# Mutating a minibinder against an abortive infection protein-like domain

A tyrosine stands among the lysines and acidic side chains of a largely helical site, offering both a flat ring and a hydroxyl to a binding partner. It belongs to the target, an abortive infection protein-like C-terminal domain-containing protein from Bacilli.

Target sequence: MLYLLTDDKKIERIDDYGTVTPQIEKSFEFGNDQILKKILNQAVELYKSPDIQSRKYSVEKLWDAYERLKSYYDLSGGKKHNSINTIINQIAGENEEFLNLLNIEFKALTDYGNKFSIRHSERSQVEISDEQHYDYLFNRCLSLIALALHYLDN

Starting minibinder, 93 residues: HSSLSSSDSDRLFKALMQLADQFDDADISGDEAAQSRLTTAILDQVEVVLSSENGEEYEEDVYDTLRKLLRILKFKGDDASAQKVIDVIDRHF

All structures and outcomes here are a model's predictions rather than measurements, and real binding may differ. The binder faces the target with its first and third helices. Each mutant is made from, and compared with, the best design so far, and every mutated residue is the binder's.

## Arg67 to Ser

Arg67, on the third helix, hydrogen-bonds to the target's Asn114. Changing it to Ser brings a predicted loss, and the starting design stays. The mutant cannot be placed reliably on the target, perhaps because serine is too short to keep that bond.

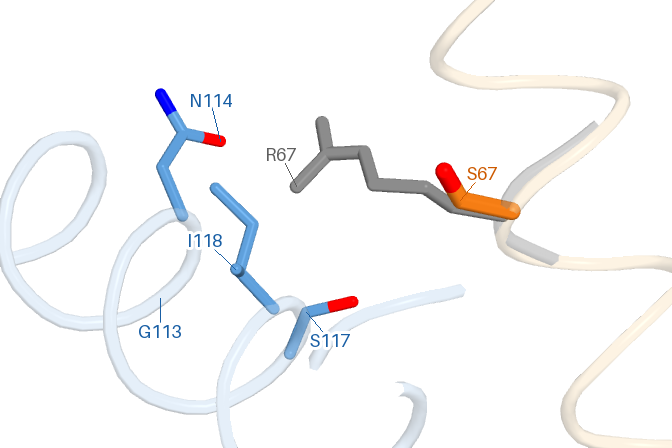
Arg67 to Ser near the target's Asn114 and Ser117, with the old side chain gray, the new one orange and target residues blue. Only one of the repeated predictions is pictured each time, with dashes for its possible hydrogen bonds; a bond that most other predictions lack is treated as absent in the text.

## Arg67 to Ser and Lys68 to Met

The same mutation is paired with Lys68 to Met, replacing a lysine that rests against the target's Asp64. This too is a predicted loss, with an uncertain binding position. Methionine lacks a charge to complement the aspartate, but Ser67 alone already gives a loss, so its part is unclear.

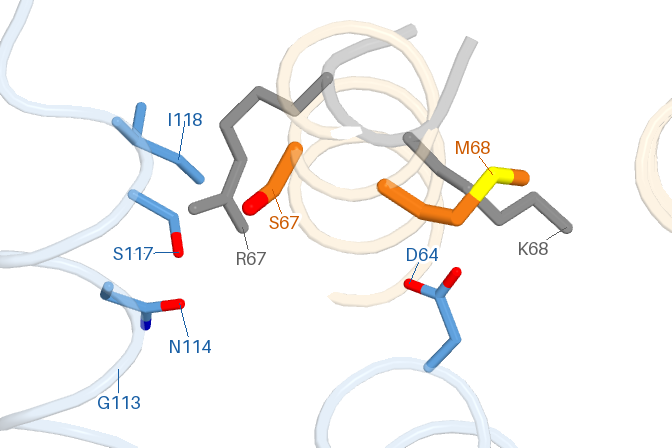
Arg67 to Ser and Lys68 to Met beside the target's Asp64, Asn114 and Ser117.

## Gly30 to Lys and Tyr63 to Glu

Gly30 lies in a loop without lasting target contact, and Tyr63, on the third helix, grazes the target's Glu122. Mutating them to Lys and Glu gives a predicted loss. No dependable arrangement emerges. Glu63 could repel Glu122, or the loop may need glycine's flexibility.

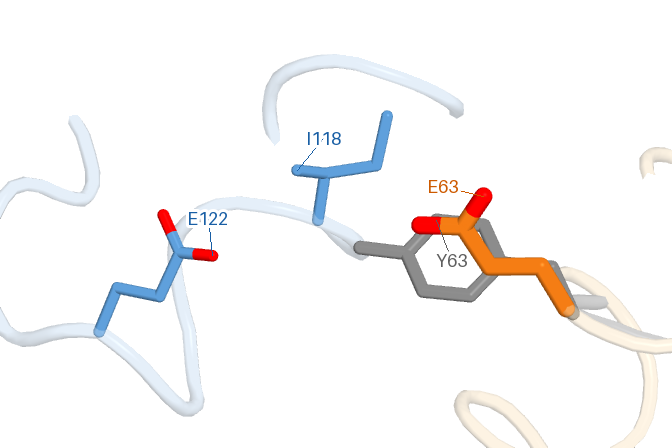
Tyr63 to Glu, overlaid on the earlier design's pose, with the target's Ile118 and Glu122.

## Arg67 to Val and Arg71 to Tyr

Here Arg67, partner of the target's Asn114, becomes Val, and Arg71, salt-bridged to the target's Glu60 and Asp64, becomes Tyr. A predicted loss follows, and the model is unsure where the binder sits. Removing positive charge opposite an acidic patch is a plausible cause, though neither mutation is isolated.

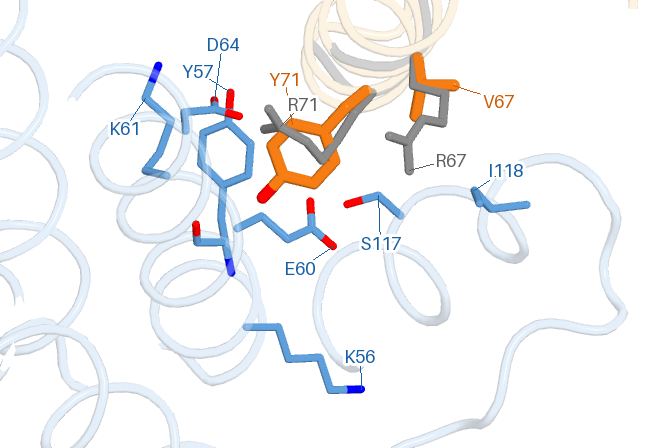
Arg67 to Val and Arg71 to Tyr, overlaid on the earlier pose, near the target's Glu60, Asp64 and Ser117.

## Ile72 to Ala

Ile72, on the third helix, lightly touches the target's Tyr57, Lys61 and Asp64. Trimming it to Ala yields a predicted gain, and this mutant becomes the best design so far.

Ala72 only brushes Tyr57. Elsewhere, the binder's Asp27 gains a hydrogen bond to the target's Gln42 and its Phe75 settles against Ser54, while its Asp61 loses a salt bridge to Lys80. The smaller side chain probably lets neighbouring residues seat better.

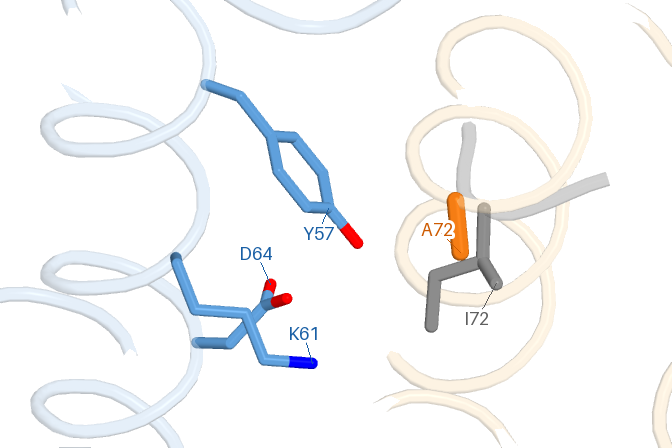
Ile72 to Ala opposite the target's Tyr57, Lys61 and Asp64.

## Glu60 to Met

The binder's Glu60, on the third helix, makes marginal contact with the target's Lys80. With Met here the predicted loss is large, and no clear binding position remains. So faint a contact hardly explains this, although longer-range attraction to the lysine may contribute.

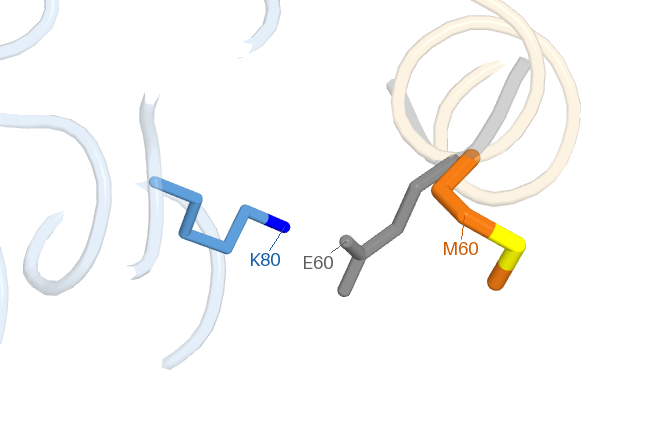
Glu60 to Met, overlaid on the earlier pose, with the target's Lys80.

## Asp25 to Leu and Asp64 to Tyr

Asp25, on the first helix, forms a salt bridge with the target's Lys38. The binder's Asp64, on the third, pairs with Lys80 but lies near the target's like-charged Glu67. Replacing them with Leu and Tyr produces a large predicted gain, and both join Ala72 in the best design so far.

Leu25 now lies against the target's Ile35, and Tyr64 against Glu67. Hydrophobic contact and relief from repulsion may outweigh the salt bridges, which are often worth little when exposed to water. The credit cannot be divided between the mutations.

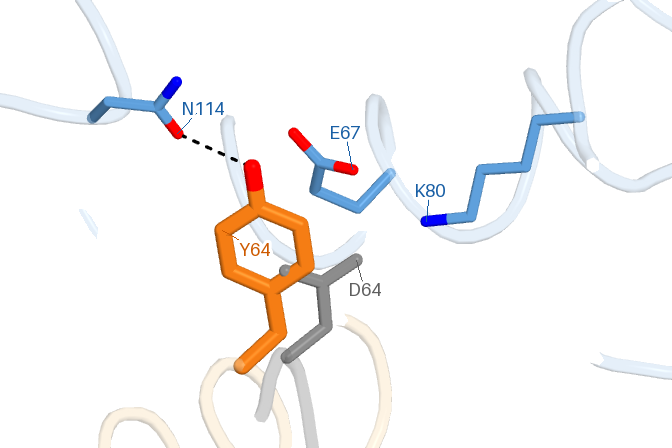
Asp64 to Tyr among the target's Glu67, Lys80 and Asn114.

## Arg67 to Ser alongside Leu25, Tyr64 and Ala72

In this background Arg67 leans on the target's Ser117 instead of bonding to Asn114. Mutating it to Ser leaves the prediction essentially unchanged, and Arg67 stays.

Ser67 skims the target's Ser121. The binder's Leu70 gains contact with Glu122 and its Asp90 a salt bridge to Arg123, while its Asp24 leaves Ile39. The arginine seems less important now that the interface has other support.

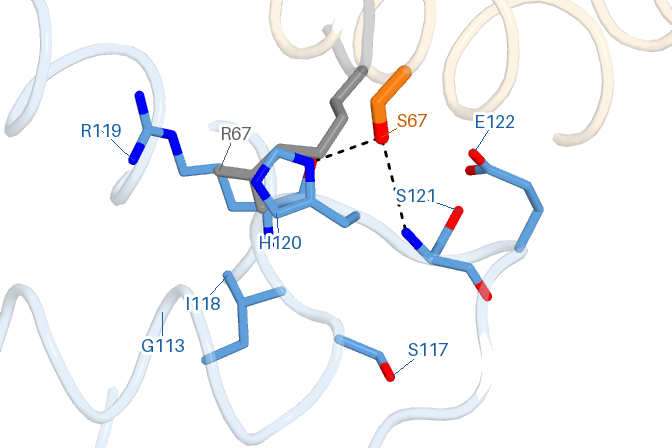
Arg67 to Ser beside the target's Ser117, Ser121 and Glu122.

## Ala72 to Leu

Ala72, which just reaches the target's Tyr57, is enlarged to Leu. The result is a large predicted loss. Leu72 presses on Tyr57, and the binder's Arg67 gains a hydrogen bond to the backbone of the target's Gly113, so added contact is no guarantee of improvement. Since both isoleucine and leucine fare worse than alanine, bulk here probably hinders the fit.

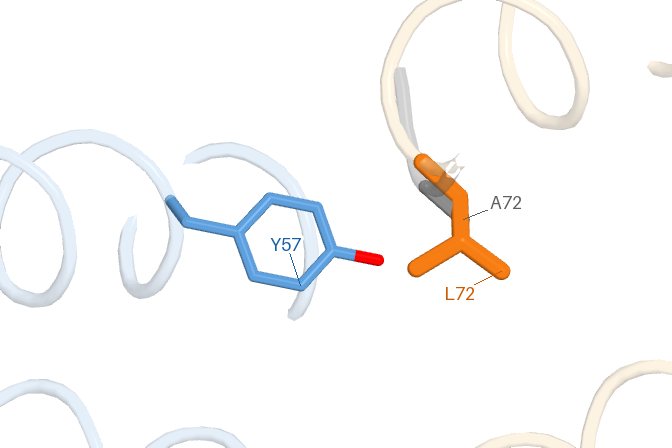
Ala72 to Leu against the target's Tyr57.

## Lys14 to Arg and Lys76 to Tyr

Lys14, on the first helix, grazes the target's Leu75, while Lys76, on the third, has no persistent partner. Exchanging them for Arg and Tyr is predicted to be neutral, and neither is kept. Arg14 still grazes Leu75, Tyr76 brushes the target's Gln42, and the binder's Asp27 now rests on Tyr57. Both mutated positions appear peripheral.

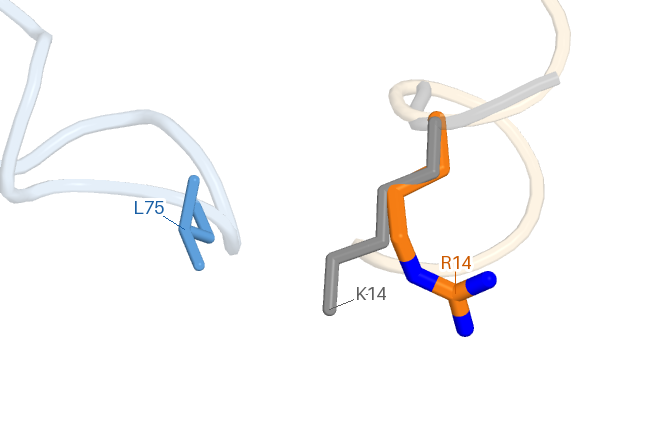
Lys14 to Arg near the target's Leu75.

## Tyr63 to Leu and Tyr64 to Asn

Tyr63, now faintly touching the target's Ser117, becomes Leu, and Tyr64, lying against Glu67, becomes Asn. The model predicts no real change, so the tyrosines remain.

Leu63 has no stable contact, and Asn64 only skims the target's Glu67 and Asn114. A ring thus seems dispensable at position 64. Any earlier benefit there may have come from removing the negative charge.

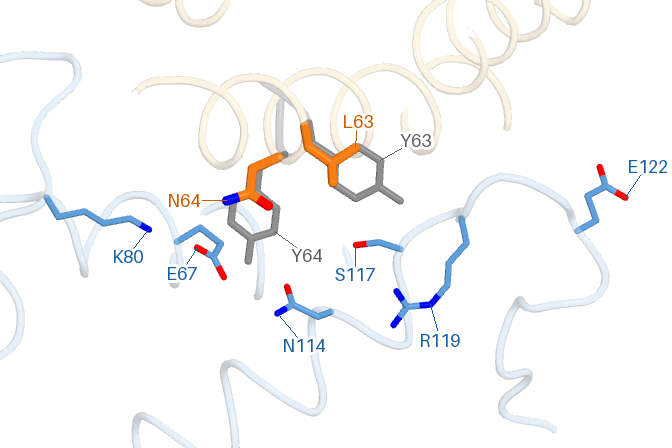
Tyr63 to Leu and Tyr64 to Asn near the target's Glu67, Asn114 and Ser117.

## Leu70 to Phe and Phe75 to Leu

On the third helix, Leu70 has no regular target contact, whereas Phe75 nestles among the target's Leu46, Gln53, Ser54 and Tyr57. Swapping their identities, to Phe70 and Leu75, causes a large predicted loss and leaves the placement uncertain. Leucine may fill that patch less well than a flat ring, but Phe70 could also disturb the binder.

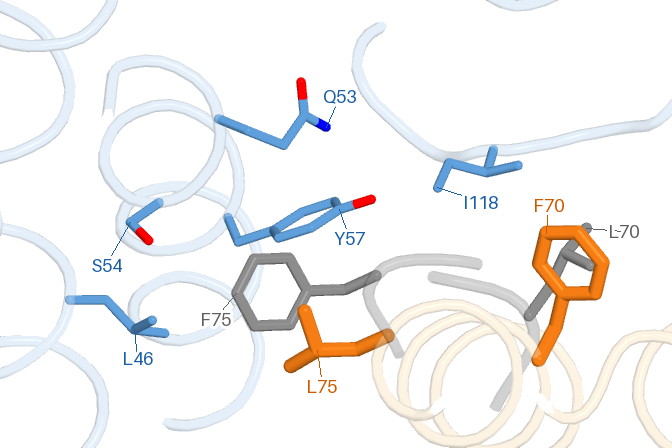
Leu70 to Phe and Phe75 to Leu with the target's Leu46, Tyr57 and Ile118.

## Asp21 to Glu

Asp21, on the first helix, rests on the target's Ile35 and forms a salt bridge with Arg68. Lengthening it to Glu leads to a predicted loss. Both interactions survive, but the binder's Asp24 loses contact with the target's Ile39. The extra methylene may nudge the helix, suggesting that reach matters as well as charge.

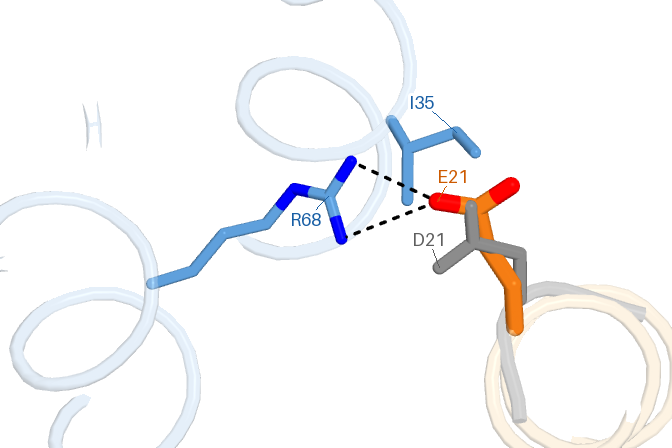
Asp21 to Glu beside the target's Ile35 and Arg68.

## Asp27 to Val

Asp27, also on the first helix, hydrogen-bonds to the target's Gln42 and Tyr57 and pairs with Lys61. For Val at this position, the model predicts a large loss and finds no convincing placement. Valine has neither charge nor hydrogen-bonding groups in its side chain, so it probably leaves this polar cluster unsatisfied.

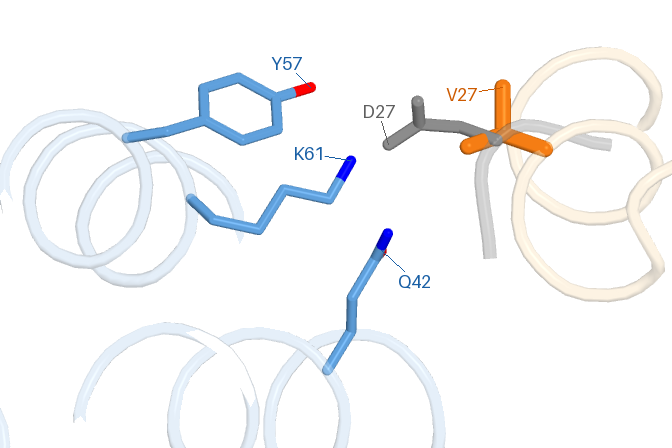
Asp27 to Val among the target's Gln42, Tyr57 and Lys61.

## Met17 to Gln

Met17 sits on the first helix without consistently touching the target. Mutation to Gln makes little predicted difference and is not retained. Gln17 finds no lasting partner either, which likely explains the tolerance.

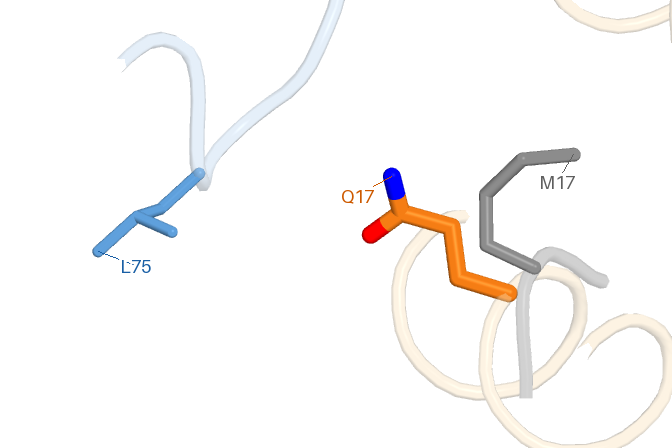
Met17 to Gln near the target's Leu75.

## Asp61 to Trp

The binder's Asp61, on the third helix, hydrogen-bonds to the backbone of the target's Gly78. With Trp in its place the prediction holds level, and Asp61 stays. The ring only brushes the target's Gly77, Gly78 and Lys80. This edge apparently has room for bulk and depends little on the hydrogen bond.

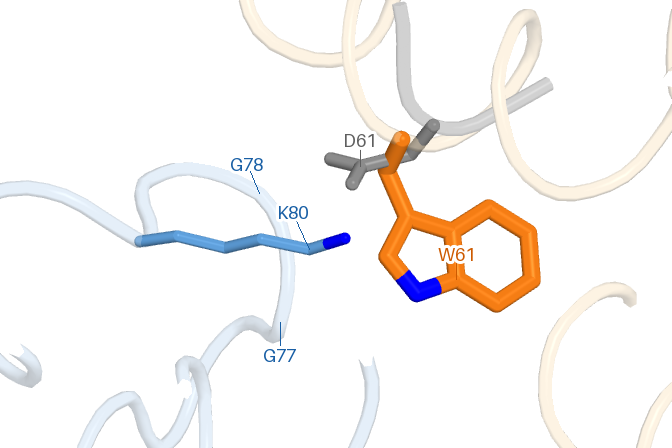
Asp61 to Trp by the target's Gly77, Gly78 and Lys80.

## Phe13 to Trp and Arg71 to Met

Phe13, on the first helix, lies on the target's Gly77, while Arg71 runs along the target's Glu60 and forms a salt bridge with its Asp64. Changing them to Trp and Met results in a predicted loss.

Trp13 covers Ser76 as well as Gly77, and Met71 contacts Glu60 and Ile118. The binder's Arg67 picks up a salt bridge to the target's Glu60. Losing the bridge to Asp64 may be responsible, but the larger ring cannot be excluded.

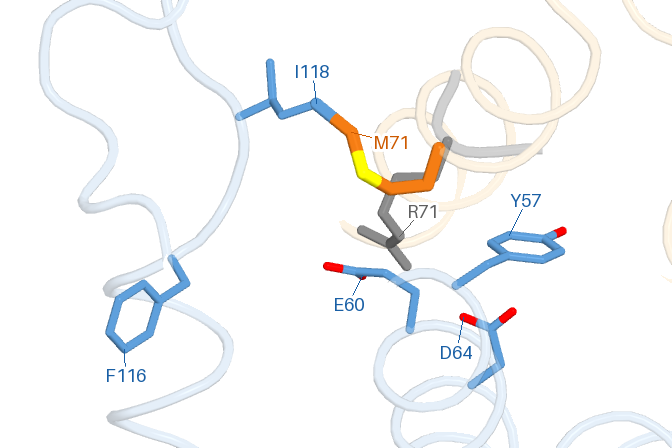
Arg71 to Met with the target's Glu60, Asp64 and Ile118.

## The resulting design

The best design overall carries Asp25 to Leu, Asp64 to Tyr and Ile72 to Ala. It shows a large predicted gain over the start, and its interface is modelled with confidence.

Final sequence: HSSLSSSDSDRLFKALMQLADQFDLADISGDEAAQSRLTTAILDQVEVVLSSENGEEYEEDVYYTLRKLLRALKFKGDDASAQKVIDVIDRHF

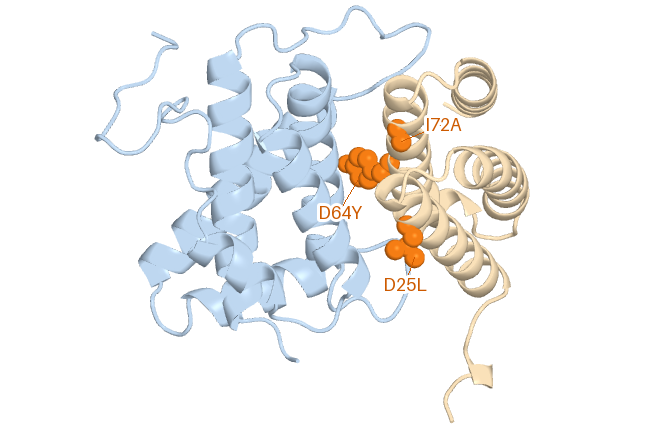
The final complex, with the target pale blue, the binder pale orange and side chains that differ from the start as orange spheres.

## What this target wants from a binder

The predictions favor a close fit around the target's Tyr57. On the binder, that means aspartate at 27 to engage Gln42, Tyr57 and Lys61, a small side chain at 72, and probably phenylalanine at 75 for the patch by Leu46.

Along the first helix, they favor aspartate over glutamate at 21, facing the target's Arg68, with Asp24 and Ile28 resting on its Ile39. Leucine at 25, against Ile35, and an uncharged residue at 64, near Glu67, are favored as a pair. Arginine at 71 suits the target's acidic Glu60 and Asp64, although it is never mutated alone, and the binder's Glu60 is worth keeping despite its slight contact.

Binder positions 14, 17, 61 and 76 tolerate the replacements tried, as does 67 in the improved design. The predictions argue against bulk at 72, hydrophobic replacements for the acids at 27 and 60, and probably negative charge beside the target's Glu67.